# A minibinder on the surface of a Calidithermus hydrolase

Let's begin with the surface our binder covers. It runs from short helical stretches, across exposed strands, to the tail of the target, an oxidized purine nucleoside triphosphate hydrolase from Calidithermus. Greasy and charged side chains lie close together here, and the 84-residue binder meets them mainly with its third and fourth helices.

Here is the target: MIVCSDVLLFDRPNGRLGMGRKKRGVEVGKIQGYGGKLAPGETLAQCALRELLEEAGVRAKEQNLWYVAHLTFEFPHKPEWSQVVHVFRLEHWEGEPQETEEMAPVWCDLRALPYQEMWDDARYWMPRVLEGRKVRMRFVYGEDNQTVARAEHEEWPS

And here is the starting binder: GKASREELQGVIDKAQALIRDGVDDGLEAAILELLRRDLEAWPVLLDRVQELPTRSSASAERKAEVIRLLNRAQGEVAEAREAQ

In silico complex, binder last:
Amino acid sequence: MIVCSDVLLFDRPNGRLGMGRKKRGVEVGKIQGYGGKLAPGETLAQCALRELLEEAGVRAKEQNLWYVAHLTFEFPHKPEWSQVVHVFRLEHWEGEPQETEEMAPVWCDLRALPYQEMWDDARYWMPRVLEGRKVRMRFVYGEDNQTVARAEHEEWPS
Amino acid sequence: GKASREELQGVIDKAQALIRDGVDDGLEAAILELLRRDLEAWPVLLDRVQELPTRSSASAERKAEVIRLLNRAQGEVAEAREAQ
């Protein structure tokens, strides 16, 4: 199964969440966090920071990453899309998000996220992360590979 | 098997001693031993370490090193499992 890291930028003083609109690929037009596939020899945190730099030109320290979600995505009708996404939040970083070939920065209101422009799973887990909760969930996508058919909470290790 | 509350707390106590007092009582080995049995413990350990207080720039830097150690240990164990 593919392993990915994802980063959400929390600009709390201005009440906004930093994400990006995808410019390429099957998810073009979707708003999502900055992230991508884990490279060989890379830790999850290293992947998160590398993808953030590549996609938005933002630098941050590894110790400022807070782990907030473990998300398993199953696509029975497109099994090669199945993946585990490890989500981090950042509240401190260097620089301003810049448009790149992959992503165009989008600042979203923390109280009114644009769920209709995001993957369908986001409405299930993002509210908990915004409330400061750590999330562990499994999603099974339906026949259209766009709509969540089943969403399940999973227990964290004791 | 799944890490017990006591095993998780034991690792956290070692991390706290290192962060607060600079005392390293086999933290890396304890982390690796635990993660080899239960890789799912990594996010719990990371959360618990990040919540540990620091009262000086020196303890804050040691905390950053412990966080980096946890991330490296997770990557090492995950890679070893993939190779099997």

Every structure and binding outcome you will meet is computed, not measured. We compare each variant with the baseline, meaning the best design up to that point.

## 1. Glutamine 74 to phenylalanine

With glutamine 74 changed to phenylalanine, the predicted grip on the target is far looser. Gln74, on the binder's fourth helix, rests against the target's Leu44. An aromatic ring sounds like a natural partner for leucine, yet the variant has no reliable pose, so we cannot say what the ring touches.

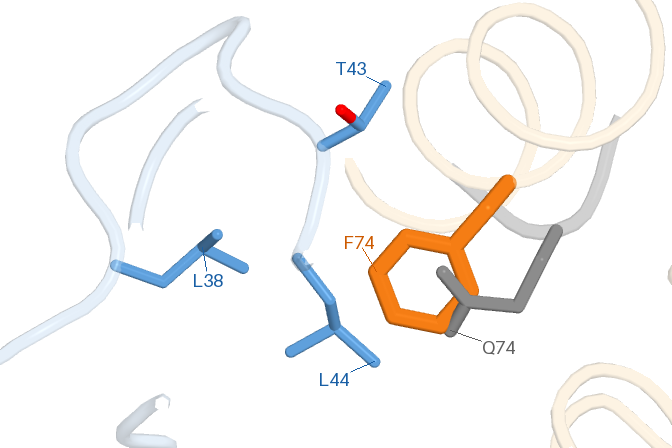
Glutamine 74 to phenylalanine near the target's Leu38, Thr43 and Leu44, with the old side chain gray, the new one orange and target residues blue. These views use one predicted model apiece and draw its polar contacts as dashes; only those that persist from model to model count as bonds in the text.

## 2. Glutamine 50 to asparagine

For glutamine 50 to asparagine, the prediction is a large decrease in binding. From the third helix, Gln50 lies against the target's Trp66 and hydrogen-bonds to the backbone of Leu65. Asparagine keeps the packing but loses the bond, probably because its amide is one carbon short. The binder's Arg68 also slips off the target's Glu62.

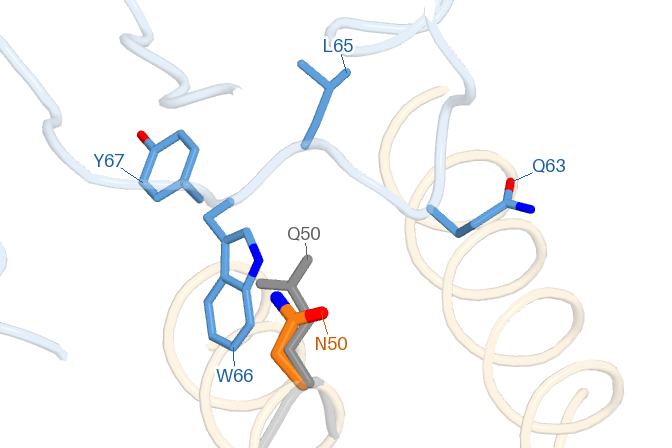
Glutamine 50 to asparagine beside the target's Gln63, Leu65, Trp66 and Tyr67.

## 3. Glutamine 74 to isoleucine

The glutamine 74 to isoleucine variant shows sharply reduced binding in the model. Again, no trustworthy pose replaces the one with glutamine against the target's Leu44. Isoleucine is smaller than phenylalanine, so ring bulk alone is an unlikely explanation.

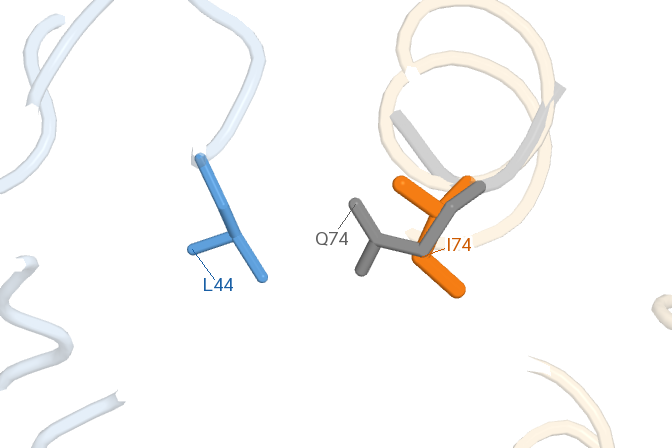
Glutamine 74 to isoleucine, laid onto the baseline pose, near the target's Leu44.

## 4. Glutamine 50 to isoleucine

Now take glutamine 50 to isoleucine. Predicted binding is greatly diminished, and the binder's placement becomes uncertain. Isoleucine's side chain cannot hydrogen-bond to the target's Leu65 backbone. Taken with asparagine, this suggests that the position needs both reach and a polar tip.

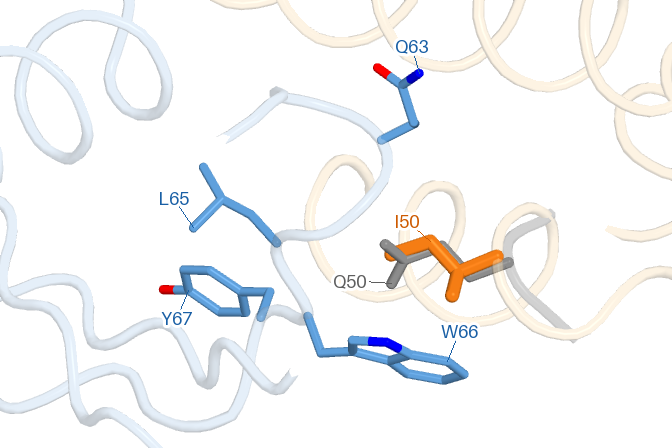
Glutamine 50 to isoleucine with the target's Gln63, Leu65, Trp66 and Tyr67.

## 5. Arginine 68 to tyrosine

Against the baseline, arginine 68 to tyrosine is expected to bind far worse. Arg68, on the fourth helix, lies along the target's Glu62 and hydrogen-bonds to Gln63, whereas tyrosine only grazes Glu62. The binder's Gln74 gains a bond to the target's Leu44 backbone, while its Glu40 leaves Pro157. A flexible, positive side chain probably suits this acidic, polar patch better than a stiff ring.

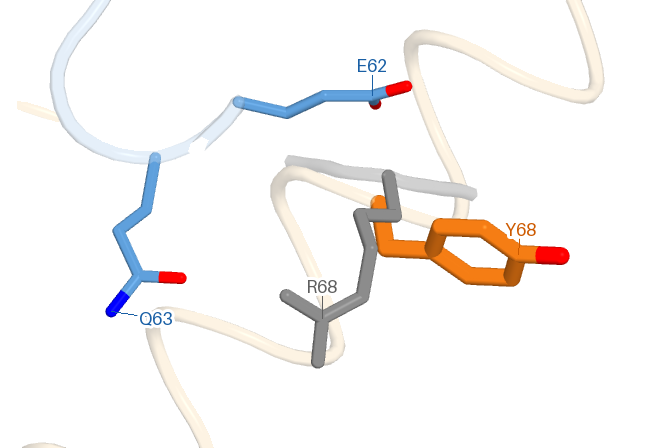
Arginine 68 to tyrosine beside the target's Glu62 and Gln63.

## 6. Glutamate 51 to arginine

We change glutamate 51 to arginine, and the modelled grip tightens. Glu51, on the third helix, has no lasting contact with the target, but arginine reaches its Trp66. Arginine's long chain and flat, positive end often lie well against aromatic rings, which may explain the gain. Arg51 joins the baseline.

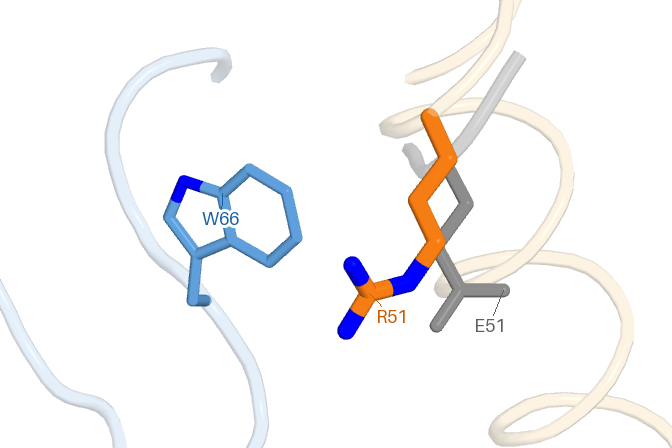
Glutamate 51 to arginine next to the target's Trp66.

## 7. Leucine 18 to phenylalanine

With leucine 18 changed to phenylalanine, the computed grip is looser. This position is on the first helix, and neither side chain makes steady contact with the target. The contacts do not explain the loss, and we keep leucine.

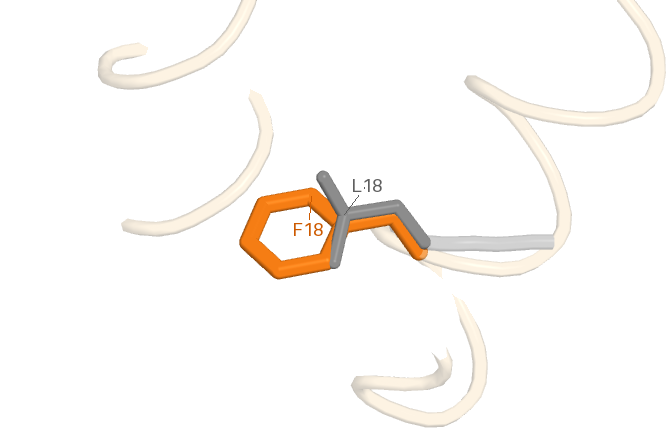
Leucine 18 to phenylalanine, with no target residue close enough to draw.

## 8. Proline 43 to glycine

Proline 43 to glycine brings a large decrease in predicted binding. On the third helix, the proline ring nestles against the target's Tyr67 and Trp156. Glycine gives that up and makes a backbone hydrogen bond to the target's Lys134, which loses its salt bridge to the binder's Asp47. The binder's Leu8 settles against the target's Ser158, but this apparently cannot replace a rigid ring among aromatics.

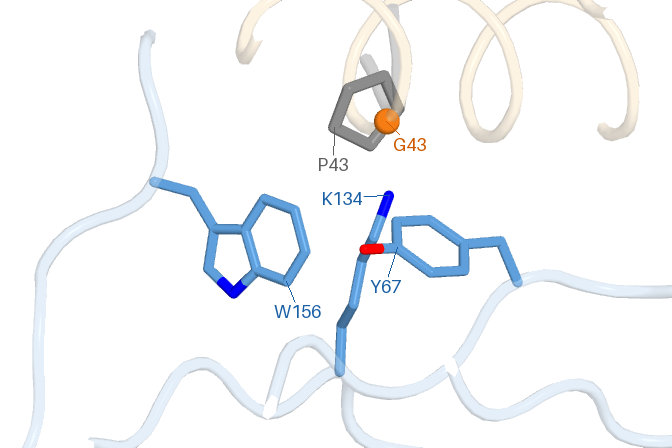
Proline 43 to glycine among the target's Tyr67, Lys134 and Trp156.

## 9. Glutamate 40 to valine

The glutamate 40 to valine variant shows much weaker computed binding. Glu40, on the third helix, forms a salt bridge with the target's Arg136 and touches Pro157. Valine packs against Arg136, Trp156 and Pro157, and the binder's Val44 also reaches Trp156. So we gain packing, yet the lost charge pair seems to matter more.

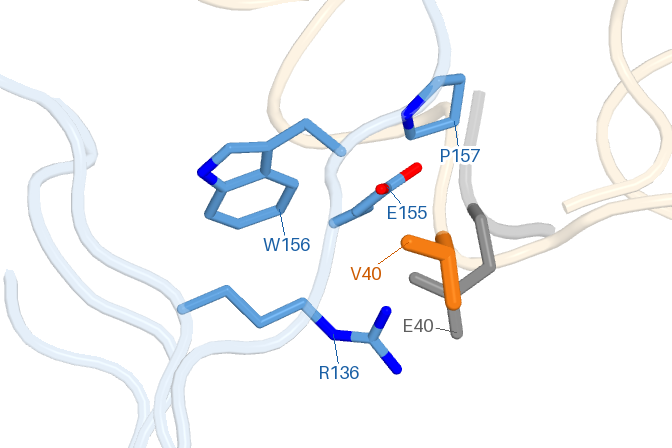
Glutamate 40 to valine near the target's Arg136, Glu155, Trp156 and Pro157.

## 10. Tryptophan 42 to phenylalanine

Next is tryptophan 42 to phenylalanine, which greatly diminishes modelled binding. Trp42, on the third helix, spans the target's Leu44 and Tyr67, while the smaller ring reaches only Leu44. The binder's Val44 shifts from the target's Pro157 to Trp156, and its Arg68 stops packing on Glu62. Tryptophan's breadth may be what seats the helix.

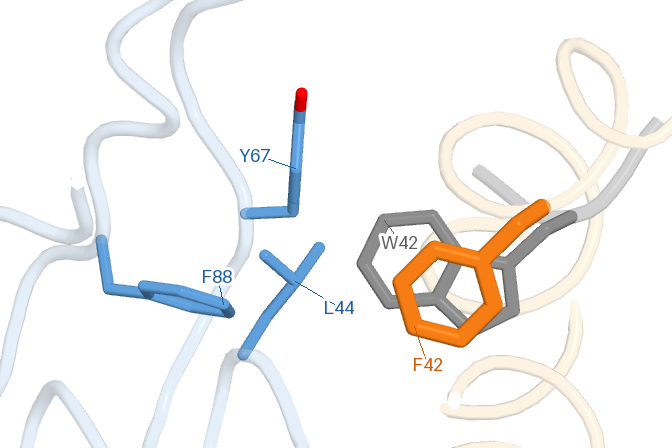
Tryptophan 42 to phenylalanine with the target's Leu44, Tyr67 and Phe88.

## 11. Glutamine 74 to glutamate

Compared with the baseline, glutamine 74 to glutamate is predicted to bind far worse. Glutamate still rests on the target's Leu44, but farther off, the binder's Asp47 loses its salt bridge to Lys134. A charge beside leucine may be costly. Since the greasy replacements also fare badly, this spot seems to prefer something polar but neutral, though the contacts do not show why.

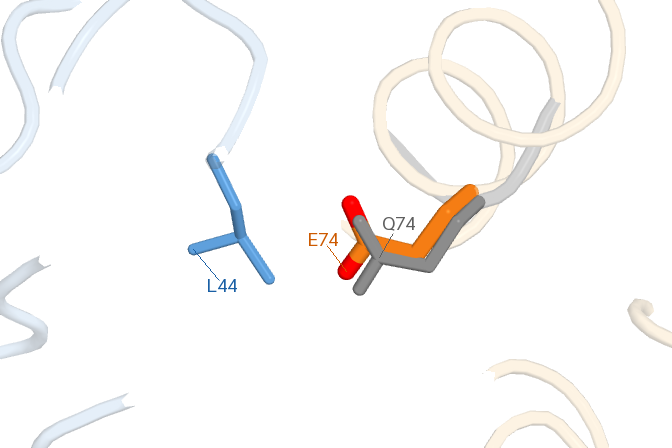
Glutamine 74 to glutamate against the target's Leu44.

## 12. Leucine 8 to arginine and glutamate 40 to aspartate

Here we change leucine 8 to arginine and glutamate 40 to aspartate, and the predicted grip tightens. On the first helix, Leu8 hardly brushes the target's last residue, Ser158, whereas arginine packs against it and hydrogen-bonds to its backbone. Asp40 keeps the salt bridge to the target's Arg136 but leaves Pro157. We cannot divide the credit between the changes, and both enter the baseline.

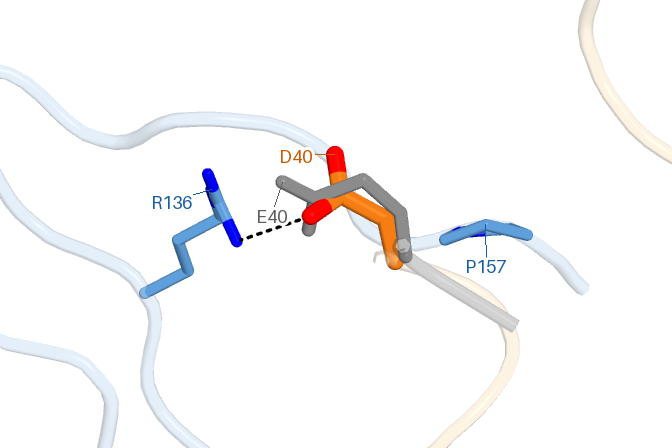
Glutamate 40 to aspartate beside the target's Arg136 and Pro157.

## 13. Valine 44 to tryptophan and glutamine 50 to valine

With valine 44 changed to tryptophan and glutamine 50 to valine, the expected grip is far looser, and no dependable pose emerges. In the baseline, Val44 on the third helix touches the target's Pro157, and Gln50 bonds to its Leu65 backbone. Tryptophan might crowd the tail, and valine's side chain cannot make that bond, but we cannot pin the loss on either.

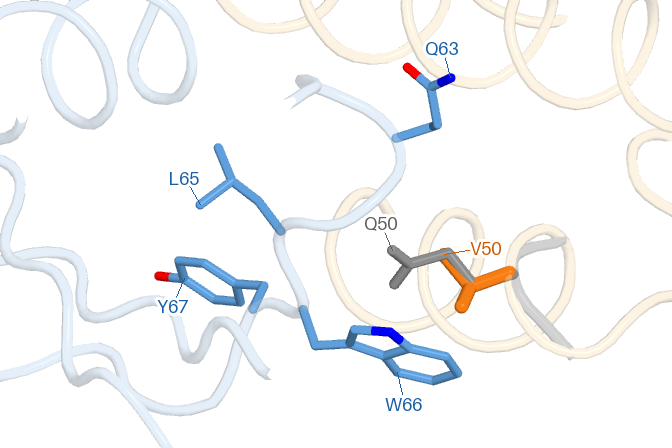
Glutamine 50 to valine, laid onto the baseline pose, with the target's Gln63, Leu65, Trp66 and Tyr67.

## 14. Arginine 81 to leucine

For arginine 81 to leucine, the prediction is an increase in binding. Neither residue, late in the fourth helix, holds any steady contact with the target. Elsewhere, the binder's Asp40 and Pro43 now pack against the target's Pro157. The effect is presumably indirect, and the contacts do not reveal its route. We carry Leu81 forward.

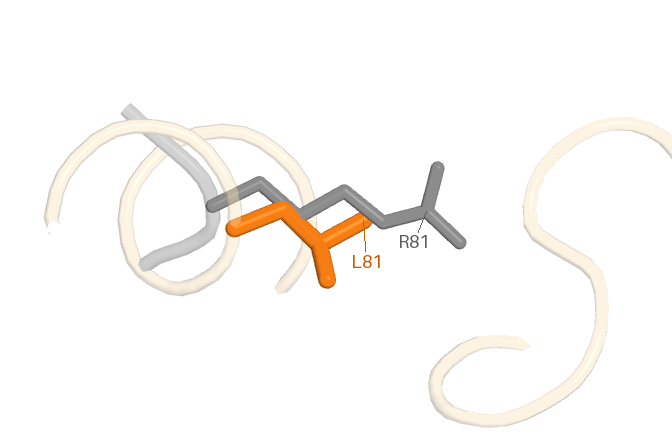
Arginine 81 to leucine, with no target residue near enough to draw.

## 15. Aspartate 47 to threonine

The aspartate 47 to threonine variant shows reduced binding in the model. On the third helix, a salt bridge to the target's Lys134 becomes a hydrogen bond. The binder's Arg5, Trp42 and Asn71 gain contacts with the target's Ser158, Phe88 and Ala45, respectively, and its Arg51 no longer sits near the like-charged Lys134. However, its Pro43 leaves Pro157 and its Val44 leaves Ser158. The lost charge pair plausibly tips the balance, and aspartate stays.

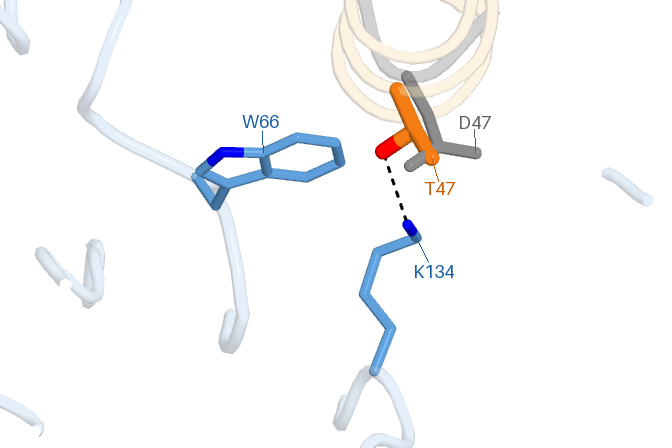
Aspartate 47 to threonine near the target's Trp66 and Lys134.

## What this target wants

Our best design comes from variant 14 and carries Arg8, Asp40, Arg51 and Leu81. It is predicted to bind far better than the start, with a confidently modelled interface.

Here is its sequence: GKASREERQGVIDKAQALIRDGVDDGLEAAILELLRRDLDAWPVLLDRVQRLPTRSSASAERKAEVIRLLNRAQGEVAEALEAQ

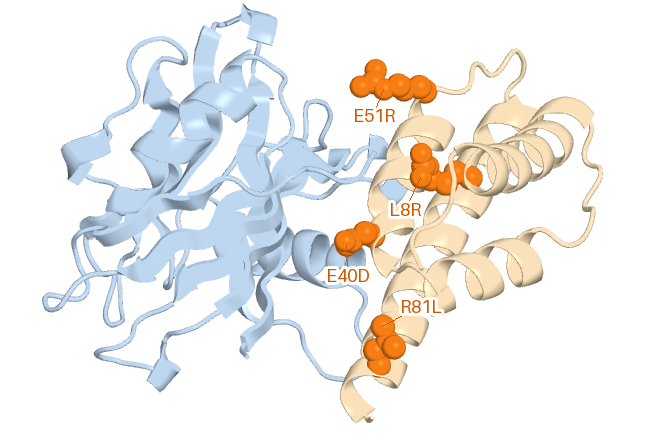
The final complex, with the target pale blue, the binder pale orange and the side chains that differ from the start as orange spheres.

The predictions favor a third helix with a broad tryptophan at 42 across the target's Leu44 and Tyr67, and proline at 43 against Tyr67, Trp156 and Pro157. They favor acids at binder positions 40 and 47, facing Arg136 and Lys134. Around the target's Trp66, they favor glutamine at 50, long enough to reach the Leu65 backbone, and arginine at 51.

On the fourth helix, they favor arginine at 68 by the target's Glu62 and neutral glutamine at 74 by its Leu44. Arginine at binder position 8 may help hold the target's tail, though it is never tested alone. Away from the interface, leucine is preferred at 18 and 81.

What the predictions tell you to avoid is shrinking the rings at 42 and 43, neutralizing those acids, shortening Gln50, or trading the polar side chains at 50, 68 and 74 for greasy or aromatic ones, even when a hydrophobic neighbor looks inviting.